# A Helical Minibinder Against Oxidized Purine Nucleoside Triphosphate Hydrolase

A lone lysine stood out among the largely nonpolar and acidic residues of the binding site. It projected from a strand of the target, a bacterial oxidized purine nucleoside triphosphate hydrolase, offering a 67-residue minibinder both a hydrocarbon stem and a charged tip. All structures and binding outcomes described here were computed rather than measured.

Target sequence: MGLMRHATLCFPIRVNTASGTVSEILLAEKKSGFGKGKIVGIGGGIESGETALQAVVRETREECHLSVCVVDLQPMAKLIFDFPYRPGWNHLVEAFLTEVWTGNLTETAEVKPIWLAVSKIPYHKMWADARHWLPLVLERQQITASFTYNSDNQTLASIDIEVLGLRSYRI

Starting binder: NEEKIKIVQEMKIEIRSMQNDIMALAKKVQEATQKKESKEKIDALVEQYDKLTEILVGLMMQKKKLK

The predicted pose of the binder on its target:
């Protein structure tokens, strides 16, 4: 992973009990730092000595005062974001869903959290990649993907998504 | 050409297989954490997870270059 930053995203979700489909998602408006002003998932950089799973637990508590348990985290995506014209922004992101948490959702200095119906996710306020992968994750597809940004660092030059499905047999 | 298509298809299979292995390791880390197993055991599982993730990322980048 060399000079690539390594971060997590966690998406608390609510599920329609009759259909099993995802009805709502917790997102947040980023108040500072990388991505300020965008709508993003809860998350951040993995610290030294920390697993991705531990980082999700720490970040959800720090950013929005929710407590999640490692055993309830559903790993969904490995995402590479490549910025050839700003290579310090290159990221590997591990994305998770959870249907279970405790605590009281709170706005913090880091983010302003907001529950959204899946149909009302404001993709135009998100990074340009999100509209290509987040719908798949919300349909419960496990994915790997890589995205390369144009020189404007706002639009995409390439998209490469692999959908793994619900089960794969080992070969 | 046809050789690149075959290579990309073989890489997709390998990526899927490796992602399944990584998911299995993630479950082992989750189980070890829940059981409050030793730091040494959890660190070993995390090291395996991280190593496979690095290889997977390399494969993803190679596949991107061929396309």
């Amino acid at each position: 992973m060399g000079l690539m930053r390594h971060a997590t995203l966690c998406f608390p979700i609510r599920v329609n009990t009759a259909s099993g489909t995802v009805s709502e998602i917790l997102l947040a408006e980023k108040k500072s730092g990388f991505g300020k002003g965008k709508i993003v998932g809860i998350g951040g950089g993995i610290e030294s000595g920390e697993t991705a799973l531990q980082a999700v637990v720490r970040e959800t508590r720090e950013e929005c005062h929710l407590s999640v348990c490692v055993v309830d985290l559903q790993p969904m995506a490995k995402l590479i974001f490549d910025f050839p014209y700003r290579p310090g922004w290159n990221h590997l992101v591990e994305a998770f869903l959870t249907e279970v948490w405790t605590g009281n959702l709170t706005e913090t200095a880091e983010v302003k959290p907001i529950w959204l119906a899946v149909s009302k996710i404001p993709y135009h306020k998100m990074w340009a990649d999100a509209r290509h992968w987040l719908p798949l994750v919300l349909e419960r597809q496990q994915i790997t993907a890589s995205f390369t940004y144009n020189s404007d660092n706002q639009t995409l030059a390439s998209i490469d998504i692999e959908v793994l499905g619900l089960r794969s047999y080992r070969i | 050409n046809e050789e690149k298509i075959k290579i990309v298809q073989e890489m997709k299979i390998e990526i899927r297989s490796m992602q399944n292995d990584i998911m299995a390791l993630a479950k082992k880390v989750q189980e070890a954490t829940q059981k409050k197993e030793s730091k040494e055991k959890i660190d070993a599982l995390v090291e395996q997870y991280d190593k496979l993730t690095e290889i997977l990322v390399g494969l993803m980048m190679q596949k991107k270059k061929l396309k």

At the start, this lysine, K78, lay against binder T53 and hydrogen-bonded to binder Y49, which also bonded to target E94. Farther along the binder's second helix, V57 and M60 covered target I80, while lysines near the chain's end paired with target D82 and D160. The first helix stretched from target E162 to V71.

Each design was made from, and compared with, the best so far, called the incumbent. Substitutions always refer to the binder.

## Design 1: R16N

For variant R16N, predicted affinity was far higher than that of the starting binder, and it became the incumbent. Arginine had formed a salt bridge with target E162 and rested against L164; asparagine kept only the L164 contact. A lost salt bridge did not explain a gain, though the shorter side chain may have been easier to accommodate.

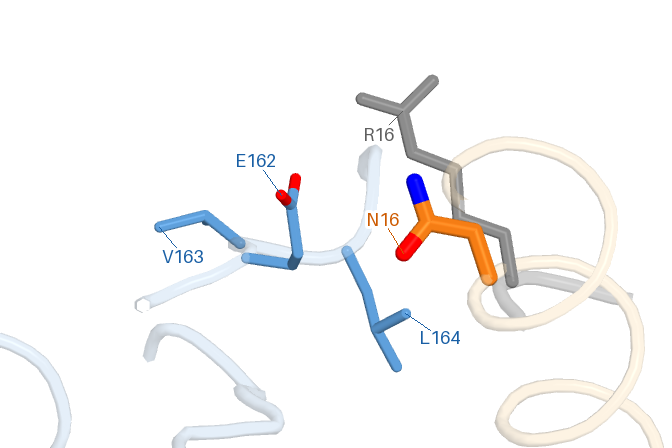
R16N beside target E162, V163 and L164, with the old side chain gray, the new one orange and target residues blue. In every panel, a dashed line is a polar contact in that particular model; a bond that most other predictions lack is treated as absent in the text.

## Design 2: L56M

Assessed for target binding, L56M was predicted to bind less strongly than the incumbent. Methionine retained leucine's contact with target K78 and also reached T144. The extra reach perhaps failed to repay the cost of ordering a more flexible side chain.

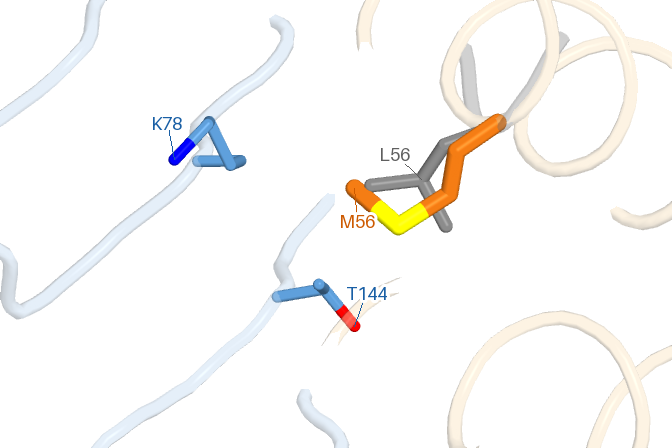
L56M with target K78 and T144.

## Design 3: Q19V, Q34Y and M61L

Together, Q19V, Q34Y and M61L gave a looser predicted binder than the incumbent. Position 19 exchanged target T144 for K78 while keeping L164, position 34 lost target V71, and position 61 moved from target M4 to I80. The binder shifted, gaining packing around target T51 and L53 but losing the hydrogen bonds from its Q30 to the target's L73 backbone and from its Y49 to target K78. Those losses may have mattered, but no single substitution could be blamed.

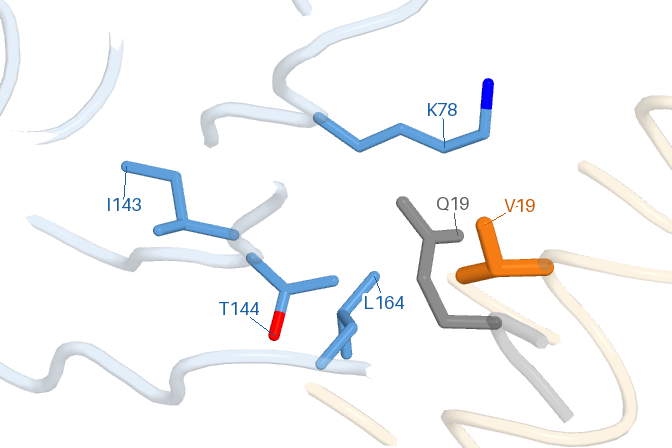
Q19V with target K78, I143, T144 and L164.

## Design 4: V29A, E54P and K63R

With V29A, E54P and K63R, the binder ranked far below the incumbent in predicted binding. Position 29 only grazed the target in either form, and position 54 made no lasting contact. R63 preserved the salt bridges to target D160 and E162 but approached the positively charged R170. Charge repulsion was one plausible cause; another was proline, which cannot donate the backbone hydrogen bond a helix needs.

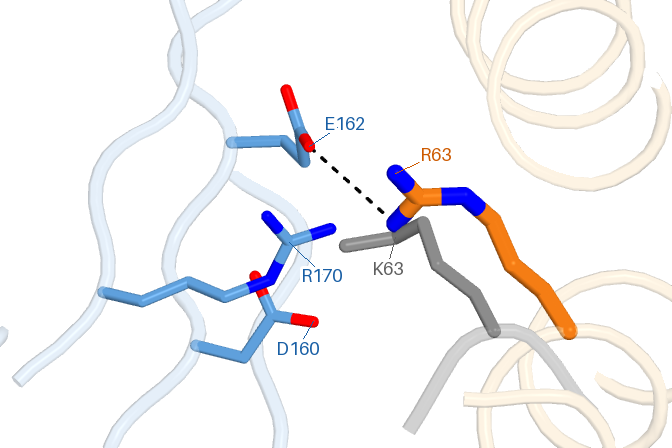
K63R with target D160, E162 and R170.

## Design 5: N20D

Variant N20D had lower computed affinity than the incumbent. Both side chains merely brushed target L164 from the first helix, and binder E54 gained contact with target M1. The contacts left the decline unexplained.

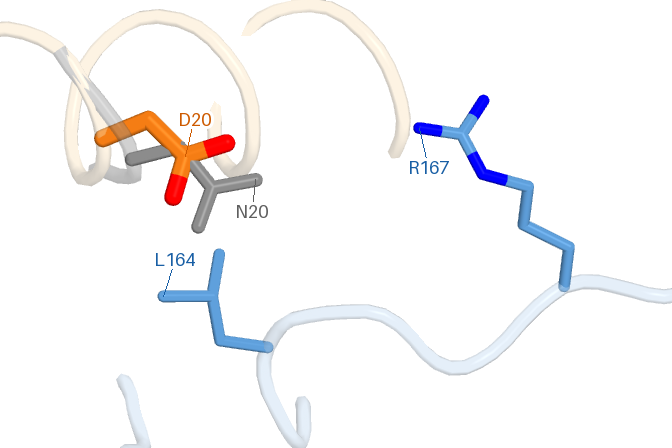
N20D with target L164 and R167.

## Design 6: N16W

When its binding was modelled, N16W held the target less strongly than the incumbent. Tryptophan lay against target L164, as asparagine had, and found no new partner. Since arginine had also fared worse than asparagine, this position seemed to prefer a compact side chain.

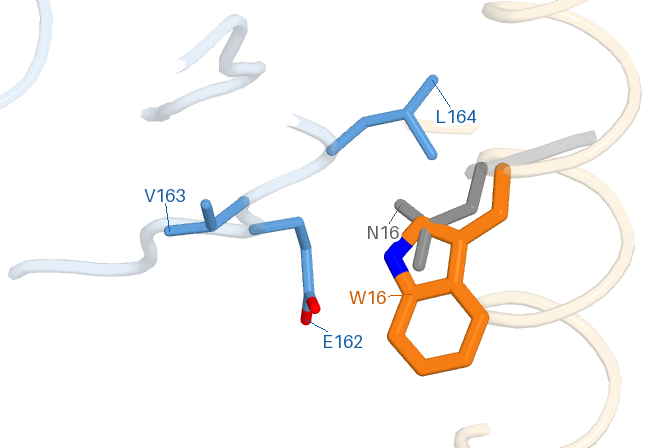
N16W with target E162, V163 and L164.

## Design 7: I22D

The I22D substitution produced a looser binder than the incumbent in the predictions. Isoleucine, on the first helix, had scarcely reached target K78, whereas aspartate formed a salt bridge with it. Elsewhere, binder N16 left target L164, and binder K64 still touched target D82 but lost its salt bridge. The new ion pair may not have covered these losses or the cost of stripping water from a carboxylate.

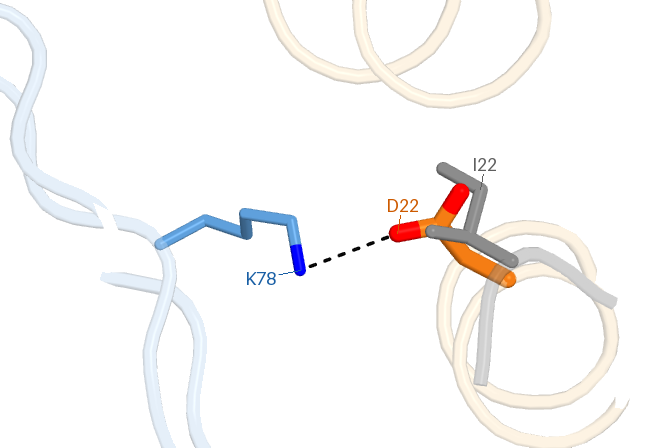
I22D with target K78.

## Design 8: K12Y, M60A and M61E

With K12Y, M60A and M61E, the design was predicted to rank far below the incumbent, and it could not be placed reliably on the target. Previously, K12 had paired with target E162, M60 had covered target I80, T144 and A145, and M61 had touched target M4. Removing both methionines plausibly undermined the nonpolar interface, although the individual effects were not separated.

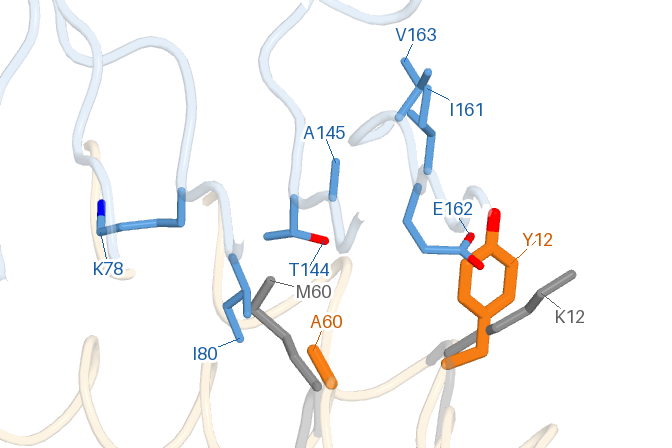
K12Y and M60A, laid onto the earlier design's pose, with target residues including I80, T144, A145 and E162.

## Design 9: M60I

For M60I, predicted affinity was similar to that of the incumbent, which was retained. Isoleucine kept target I80 and T144 but gave up A145, while binder M61 gained contact with I80. Another sizeable nonpolar residue could apparently serve on these strands.

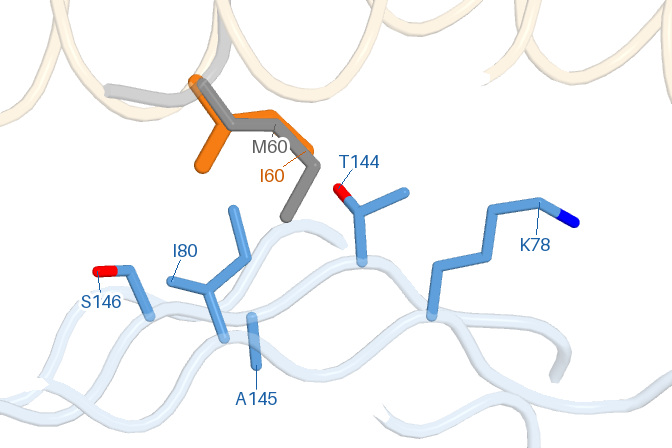
M60I with target K78, I80, T144, A145 and S146.

## Design 10: Q30Y

The Q30Y variant was predicted to bind more strongly than the incumbent and replaced it, carrying R16N forward. Glutamine had hydrogen-bonded to the target backbone at V70 and L73 and lain against V70 and V71. Tyrosine kept only the packing with V70, and the binder repositioned: its Q19 reached target K78 and Y169, its M23 traded target Q142 for L53, and its N16 and Q34 lost their packing. The benefit may have come from this rearrangement more than from the ring's own contact.

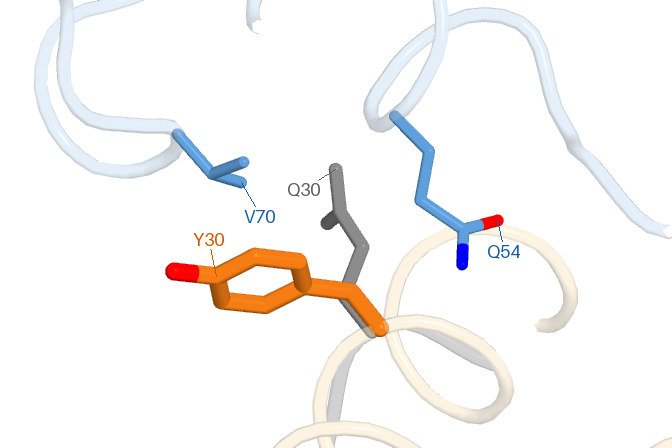
Q30Y with target Q54 and V70, the old binder laid onto the new pose.

## Design 11: E31D, Y49F and K63L

Combining E31D, Y49F and K63L yielded a far looser predicted binder than the incumbent, with no dependable bound arrangement. E31 had lacked a stable partner. Y49 had nestled against target H6 and T51 and hydrogen-bonded to E94 and the A52 backbone, while binder K63 had paired with target D160. Either loss of polar chemistry could have contributed.

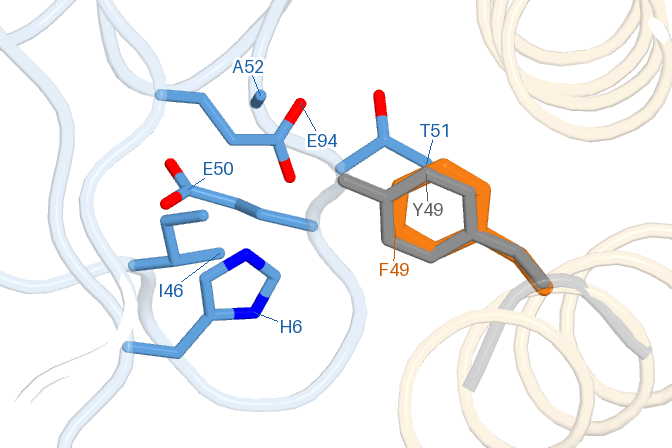
Y49F in the combined variant, laid onto the earlier design's pose, with target residues including H6, T51, A52 and E94.

## Design 12: Y49F

With Y49F alone, the binder again ranked far below the incumbent in the predictions, and its placement was again uncertain. Phenylalanine kept the ring but lacked the hydroxyl, suggesting that the hydrogen bonds to target E94 and the A52 backbone had anchored the second helix. This substitution sufficed for a large loss, although that did not show E31D or K63L to be harmless.

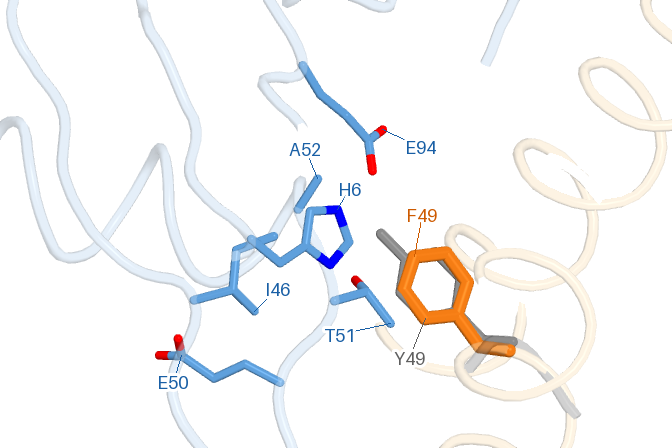
Y49F alone, laid onto the earlier design's pose, with target residues including H6, T51, A52 and E94.

## Design 13: K4A, Y30Q and V46A

The variant bearing K4A, Y30Q and V46A had higher predicted affinity than the incumbent and took its place. Position 4 made no persistent contact in either form. V46 had touched target G49, whereas A46 met T51. The restored Q30 recovered its hydrogen bonds to the target's V70 and L73 backbone, and the binder shifted, returning its M23 to target Q142 and bringing its V29 against target L53.

Because Y30Q reversed an earlier substitution, only K4A and V46A distinguished this binder from the lower-ranked design 1. A smaller residue may have seated the second helix better, but neither alanine was tested alone.

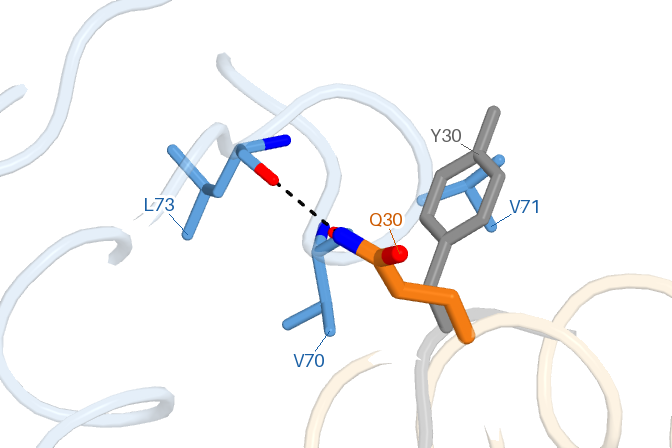
Y30Q with target V70, V71 and L73, the old binder laid onto the new pose.

## Design 14: T33I

In modelled binding, T33I held the target about as strongly as the incumbent and was not kept. Threonine, late in the first helix, had touched target V71; isoleucine added V70. The broader nonpolar contact brought no evident advantage.

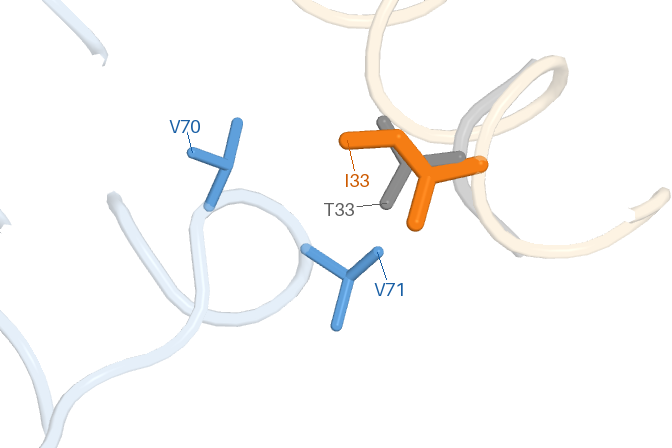
T33I with target V70 and V71.

## Design 15: K12M

K12M gave a binder predicted to be about as tight as the incumbent, which stayed. Methionine remained against target E162 but could not form lysine's salt bridge, suggesting that this ion pair contributed little on balance.

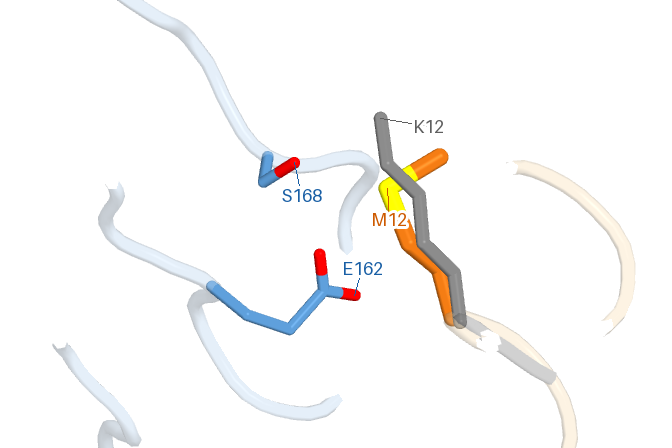
K12M with target E162 and S168.

## Design 16: Q9R

With Q9R, the binder was expected to rank alongside the incumbent, and glutamine was retained. Neither residue engaged the target steadily from this early part of the first helix, consistent with the lack of effect.

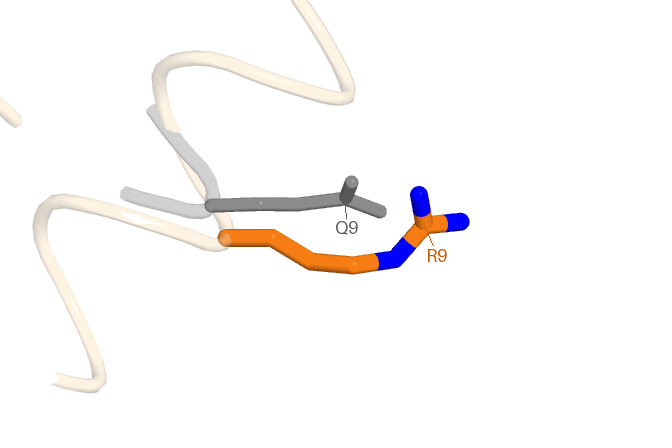
Q9R, with no target residue near enough to be drawn.

## Design 17: V57A

Variant V57A showed computed affinity similar to the incumbent's and was not adopted. Alanine kept target M1 and L92 but lost I80. Meanwhile, binder Y49 gained a hydrogen bond to target E94, and binder T53 came against the same glutamate, possibly compensating.

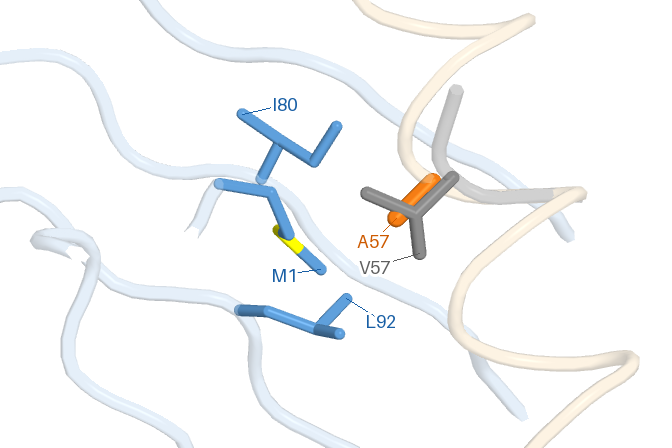
V57A with target M1, I80 and L92.

## Design 18: D50Y, T53Q and E54T

Assessed together, D50Y, T53Q and E54T were predicted to leave binding far weaker than the incumbent's. D50, despite lying near the like charge of target E94, had touched T51 and hydrogen-bonded to the A52 backbone; tyrosine bonded to the target's E50 backbone instead. T53 had simply rested on target K78, whereas glutamine hydrogen-bonded to H6, K78 and E94. Position 54 lost target M1.

The binder moved, and its first helix gave up contacts with target V71, L73 and Q142. The larger residues at 50 and 53 may have gained local bonds at the expense of the overall fit.

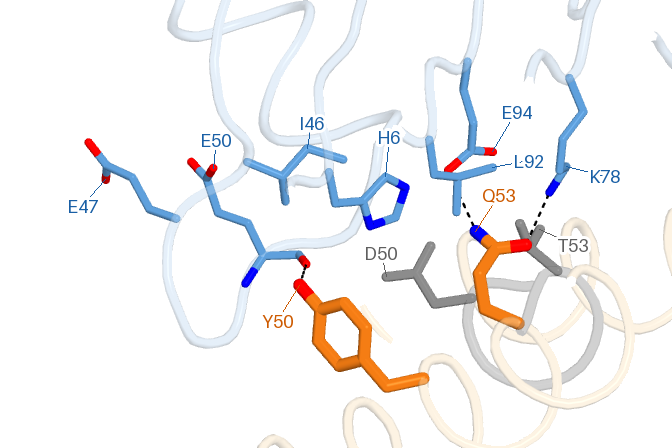
T53Q and D50Y with target residues including H6, E50, K78, L92 and E94.

## Design 19: E54N

E54N resulted in about as tight a predicted binder as the incumbent, which was kept. Asparagine lost glutamate's contact with target M1. That contact therefore seemed dispensable, and its loss was unlikely to explain the preceding outcome alone.

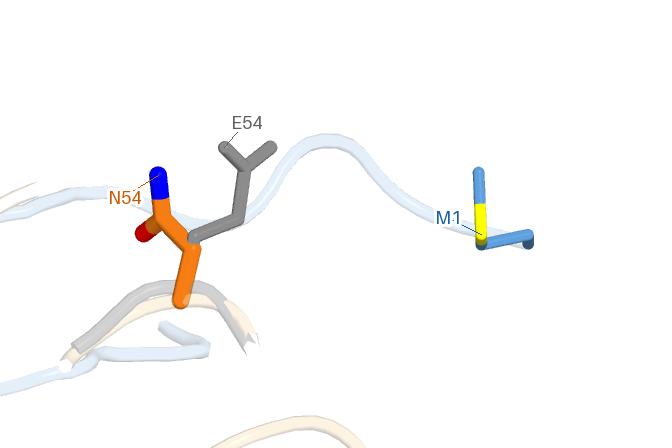
E54N with target M1.

## The final binder: K4A, R16N and V46A

Design 13 was the best overall. Its predicted binding was far better than that of the starting binder, and its interface was modelled with confidence.

Final sequence: NEEAIKIVQEMKIEINSMQNDIMALAKKVQEATQKKESKEKIDALAEQYDKLTEILVGLMMQKKKLK

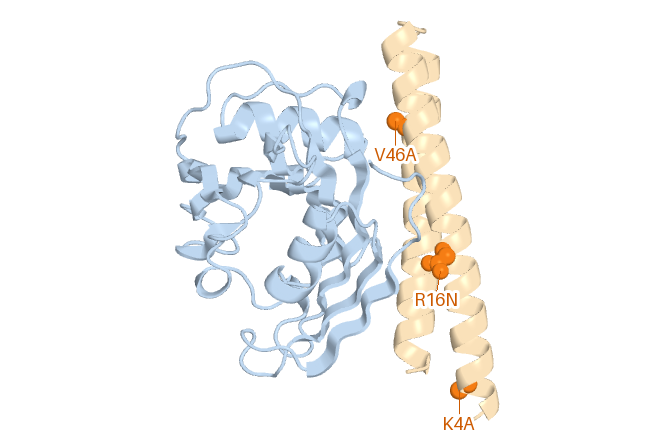
The whole final complex, with the target pale blue, the binder pale orange and side chains that differ from the start as orange spheres.

## What the target wanted from a binder

On the second helix, the predictions favored tyrosine at 49, whose hydroxyl could reach target K78 or E94, depending on how the binder sat. A sizeable nonpolar residue at 60, either methionine or isoleucine, suited target I80 and T144. The best design also placed a small A46 and a hydrogen-bonding D50 beside target T51 and A52, and set K63, K64 and K67 against the target's acidic D82, D160 and E162, although these residues were not tested individually.

On the first helix, the clearest preference was for asparagine over bulkier residues at 16, beside target L164. Position 30 could engage target V70 through glutamine's hydrogen bonds or, in a shifted arrangement, tyrosine's ring. Binder positions 9, 12, 33, 54 and 57 tolerated the single substitutions tried.

The predictions disfavored removing the hydroxyl at 49, placing aspartate at 20 or 22, and using methionine at 56. Proline within the second helix and larger residues at 50 and 53 were suspect, but appeared only in combinations. An added salt bridge or hydrogen bond did not reliably improve predicted binding, and each had to be weighed against the fit of both helices.